The target was the delta subunit of a bacterial 2-oxoglutarate ferredoxin oxidoreductase, and the binder was a nanobody. The site combined a largely hydrophobic patch of helices and loops with the edge of the target's C-terminal strand.

Target sequence: MAKVSILEKYCKSCGLCIDVCPKKLLEIGDKSNQKGYFTVICKDQDKCTGCALCGMVCPDVAIEVYK

Starting nanobody: QVQLVESGGGLVQAGDSLRLSCAASGRIDSNAPMGWFRQALGKEREFVAVIDDSGDITYYTDSVKGRFTISRDNAKNTVYLQMNSLKPEDTAVYYCARRRAYYDDYGHVYYGGKYWGQGTQVTVSS

Numbering runs sequentially along each chain, without an antibody scheme. All structures and binding outcomes were computed, and none was checked by experiment.

Initially, the nanobody's CDR1, CDR2 and framework covered the patch around target L53, M56 and V57, while CDR3 paired with the strand at target V65 and K67. Each step made substitutions in the parent sequence, the best nanobody so far, and was compared with it.

The first step combined I57->F in CDR2 with G112->H in CDR3. I57 had rested on target P22 and L53, while G112 only grazed target I63 and E64. The pair was predicted to diminish binding and was dropped. H112 reached target V61 and E64, but F57 lost target L53, perhaps because a flat ring fitted there less well than a branched chain.

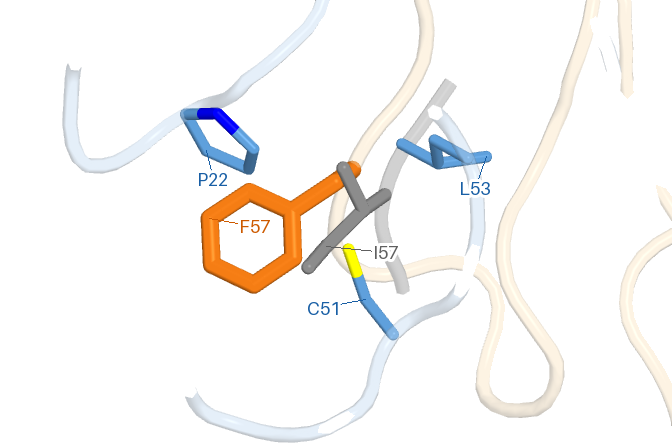
I57->F near target P22 and L53, with the old side chain gray, the new one orange and target residues blue. In every panel, a dashed line is a polar contact in that particular model; the text follows the consensus of the predictions, so the two can differ.

Next came Y59->R in CDR2 and V109->Y in CDR3. Y59 had lain against target D19 and V20, and V109 had touched target K67 and hydrogen-bonded to it, backbone to backbone. Predicted binding hardly moved, so the parent sequence stayed. R59 bonded to the backbone of target V20 and touched P22, while Y109 merely repeated valine's contacts.

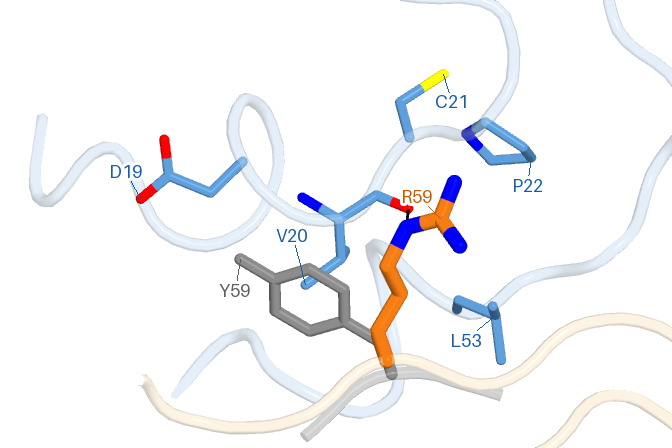
Y59->R beside target D19, V20 and P22.

P33->F in CDR1 was paired with R99->Y in CDR3. Both original residues had touched target M56, and R99 also met target G55 and bonded to the I63 backbone. This was predicted to leave binding about level and was not kept. Both rings reached target A52, but the salt bridge from binder D53 to target K67 disappeared, so gains and losses may have cancelled.

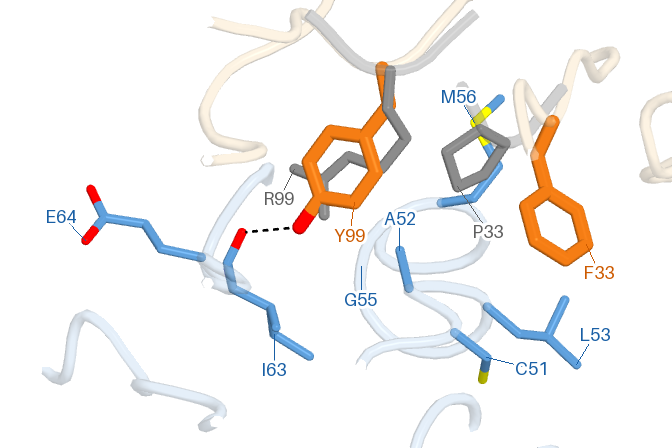
P33->F and R99->Y around target A52, L53, M56 and I63.

Y110->V and Y111->F altered CDR3 along the strand. Y110 had contacted target E64 and Y66, while Y111 touched target A52 and K67 and paired with the V65 backbone. Together they were predicted to boost binding and entered the parent sequence. V110 kept only target Y66, and F111 held the pairing while adding packing against target V65. Shedding a hydroxyl may have suited that nonpolar spot, though neither substitution was tried alone.

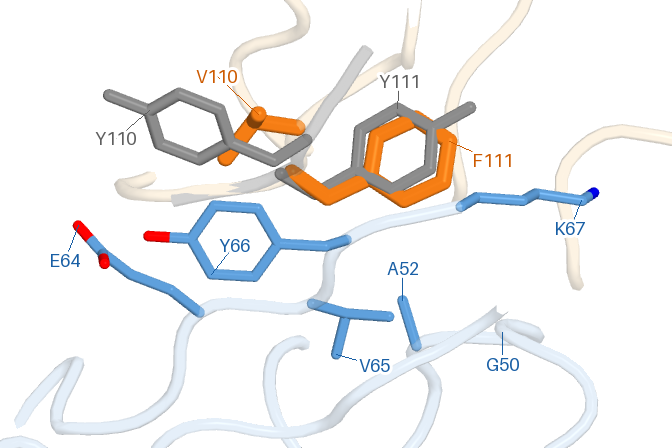
Y110->V and Y111->F by target A52, V65, Y66 and K67.

The following step tried R99->D, at the residue spanning target G55, M56 and I63, with V110->Y, beside target Y66. No real change in binding was predicted, and neither was retained. D99 touched only target M56, and Y110 only Y66, suggesting that arginine's charge and backbone bond were dispensable.

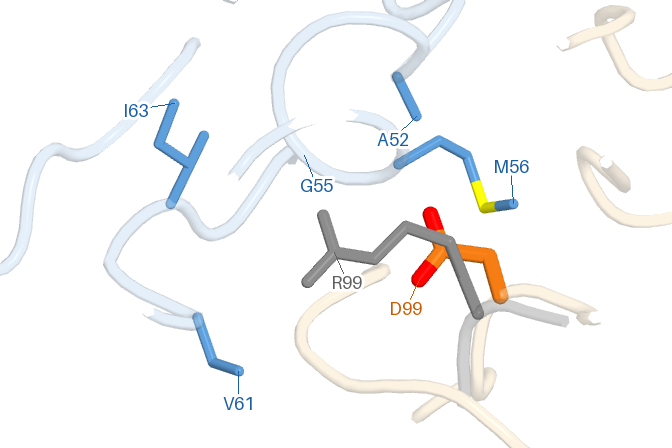
R99->D near target G55, M56 and I63.

G35->Y replaced a CDR1 glycine that scarcely met target M56, while F111->Y changed the ring against target A52, V65 and K67. The combination was predicted to diminish binding sharply and was discarded. Y35 contacted target M56, but Y111 lost the strand pairing. Since tyrosine at 111 had paired normally in the starting nanobody, crowding at 35 seemed the likelier cause.

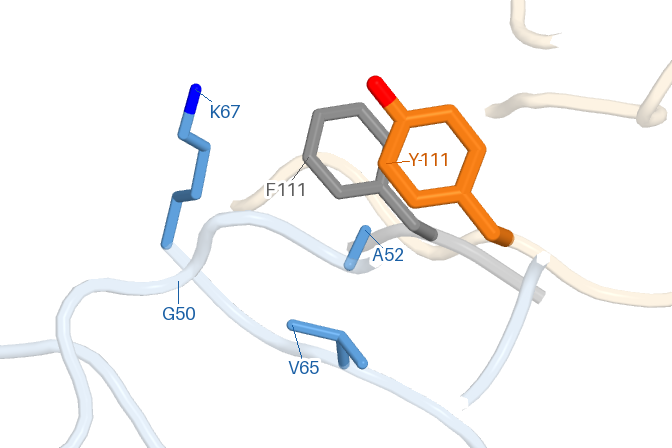
F111->Y beside target A52, V65 and K67.

Then R99->P was combined with G112->H. R99 still spanned target G55, M56 and I63, and G112 just brushed target E64. A boost in binding was predicted, and both were carried forward. P99 touched only target M56, but H112 settled against target L7, V61 and E64 and bonded to the V61 backbone. Histidine had lacked that bond in the first step, so proline may have helped shape the loop for it.

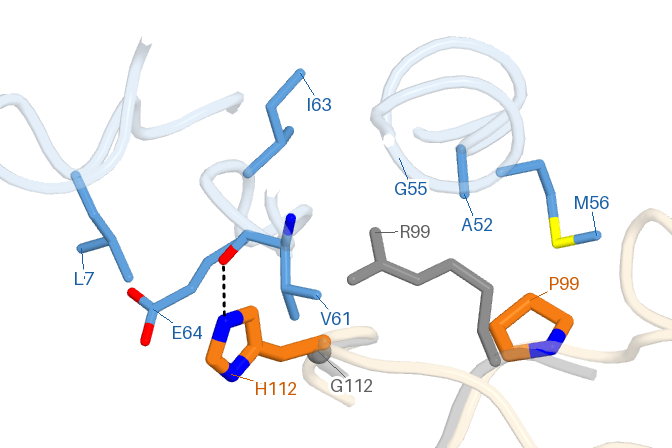
R99->P and G112->H among target L7, M56, V61, I63 and E64.

Two arginines followed, G35->R at the glycine near target M56 and D53->R at the CDR2 partner of target K67. These were predicted to diminish binding severely and were rejected. No reliable docking arrangement emerged. Bulk at 35 and a positive charge facing lysine were both plausible causes.

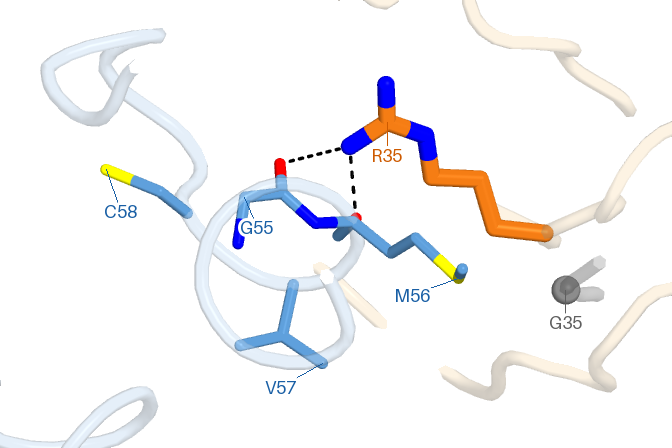
G35->R near target G55, M56 and V57.

H112->Q alone replaced the ring that met target L7, V61 and E64. It was predicted to diminish binding, so histidine stayed. Q112 retained only target E64 and made no backbone bond, which suggested that a flexible amide could not match the ring's combination of packing and hydrogen bonding.

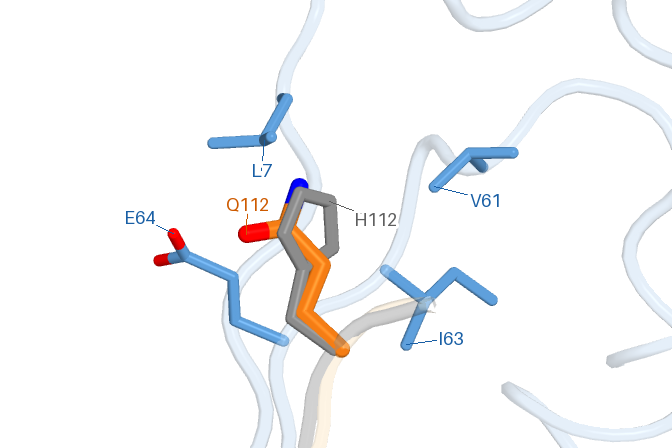
H112->Q beside target L7, V61 and E64.

P33->T and D53->Y changed the proline on target A52 and M56 and the aspartate paired with target K67. The prediction was for diminished binding, and the parent sequence stood. T33 bonded to the backbone of target C51 and touched L53 and M56, but Y53 found no lasting partner. The new bond apparently did not make up for losing the salt bridge, the proline, or both.

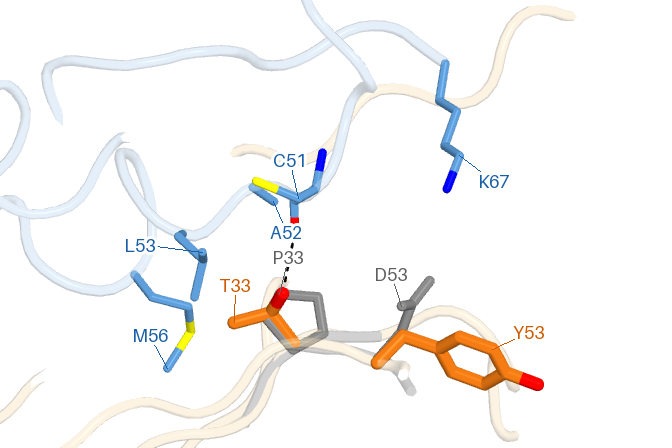
P33->T and D53->Y near target C51, A52, M56 and K67.

Within CDR2, V50->L and I57->V changed residues that shared target L53, with V50 also on target V57 and I57 on target P22. Binding was predicted to be much the same, and the pair was set aside. L50 traded target L53 for V20, while binder V57 kept isoleucine's partners. The patch seemed tolerant of modest aliphatic changes.

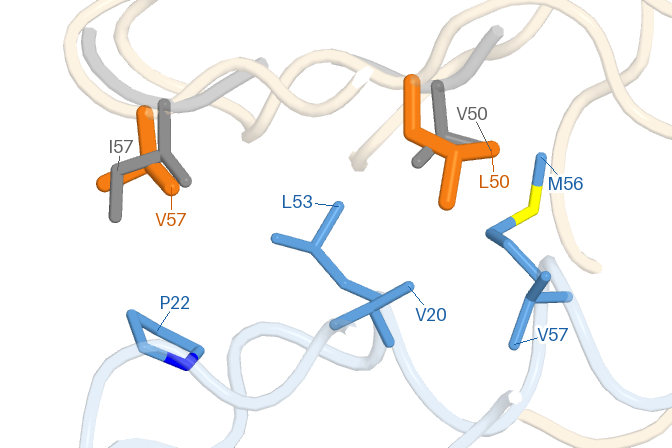
V50->L and I57->V against target V20, P22, L53 and V57.

I57->V, at the contact with target P22 and L53, was then joined by Y59->F, over target D19 and V20. This too left predicted binding essentially unchanged and was not adopted. Both residues kept their partners, so the tyrosine hydroxyl probably contributed little.

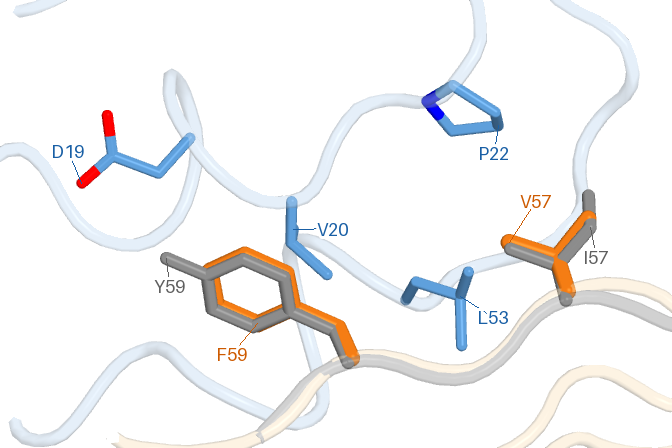
I57->V and Y59->F by target D19, V20, P22 and L53.

Back in CDR3, H112->E replaced the histidine on target L7, V61 and E64, and G113->W replaced a glycine skimming target V61. They were predicted to diminish binding greatly, and neither was kept. The complex could not be placed with confidence. Glutamate may have repelled target E64, and tryptophan may have lacked room.

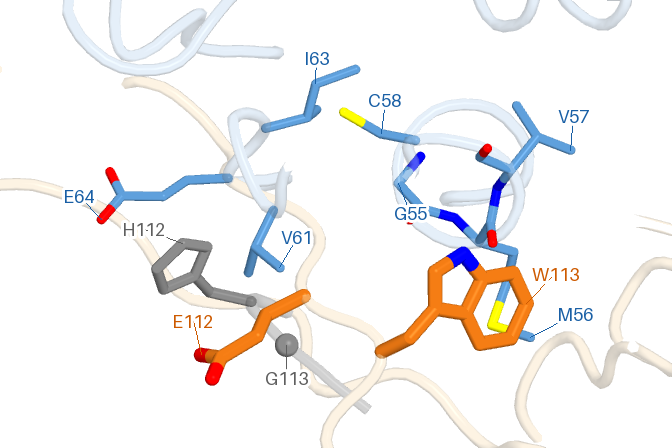
H112->E and G113->W laid onto the parent pose, near target V61, I63 and E64.

Y59->R was next made alone, replacing the ring on target D19 and V20. It was predicted to boost binding and joined the parent sequence. R59 again bonded to the backbone of target V20 and lay along V20 and P22, and framework F47 also gained target V20. Arginine probably supplied both packing and a donor for an exposed carbonyl. Its earlier neutral showing may have reflected V109->Y or the different parent sequence.

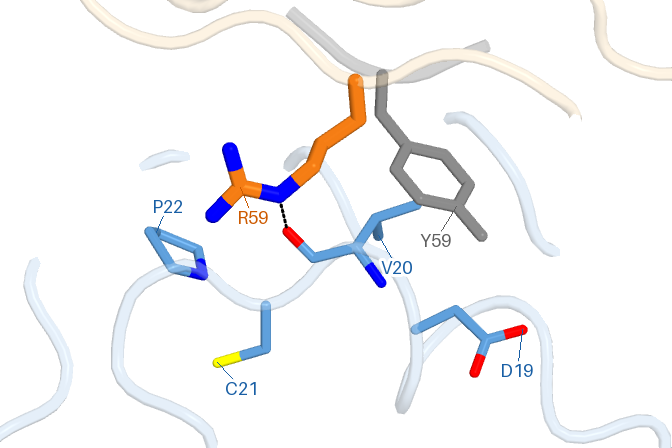
Y59->R alongside target D19, V20, C21 and P22.

P33->L, at the contact with target A52 and M56, came with Y102->L, at a CDR3 residue only marginally touching target E64. Diminished binding was predicted, and both were dropped. L102 made no stable contact. L33 added target L53, but binder D53 lost its salt bridge and binder V50 and I57 each lost a contact, as though CDR2 had been nudged aside.

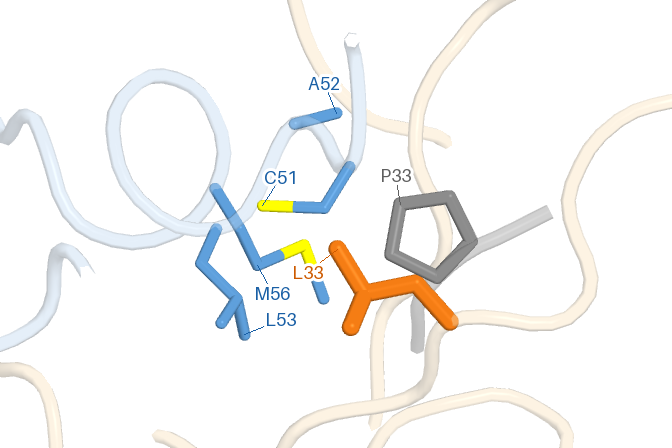
P33->L near target A52, L53 and M56.

P33->L was also tried by itself, again replacing the proline on target A52 and M56. It was predicted to diminish binding steeply, so proline remained. L33 again reached target L53, while the salt bridge was lost and binder F47 and V50 parted from target V20 and V57, respectively. Leucine probably disturbed the neighbouring fit, though the contacts did not explain why the loss was milder with Y102->L.

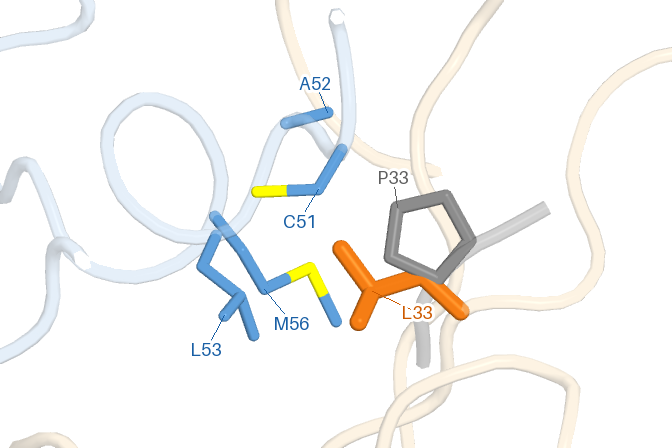
P33->L beside target C51, A52, L53 and M56.

The best design carried Y59->R, R99->P, Y110->V, Y111->F and G112->H. It had a confidently modelled interface and was predicted to bind far better than the starting nanobody.

Final nanobody: QVQLVESGGGLVQAGDSLRLSCAASGRIDSNAPMGWFRQALGKEREFVAVIDDSGDITRYTDSVKGRFTISRDNAKNTVYLQMNSLKPEDTAVYYCARPRAYYDDYGHVVFHGKYWGQGTQVTVSS

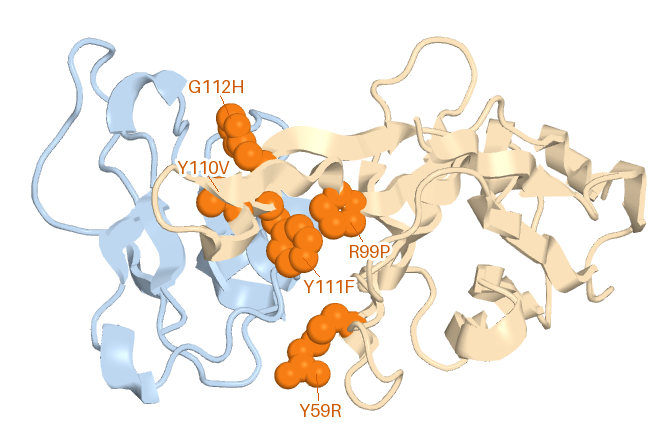
The final complex, with the target pale blue, the binder pale orange and the side chains that differ from the start as orange spheres.

Overall, the predictions favored nonpolar cover for the target's hydrophobic patch, supplied by binder P33, F37, F47, P99 and modest aliphatic residues at 50 and 57. Along the target strand, they favored backbone pairing from binder 109 and 111, with phenylalanine at 111, valine or tyrosine at 110, and D53 opposite target K67. Exposed target backbone was best met by side chains that both packed and hydrogen-bonded, namely binder R59 at target V20, H112 at target V61, and K114 at target M56 and C58. They argued against leucine at binder 33 and glutamine at 112. Less certainly, since these came only in pairs, they disfavored bulk at binder G35 and G113, phenylalanine at 57, and like charges facing target E64 or K67.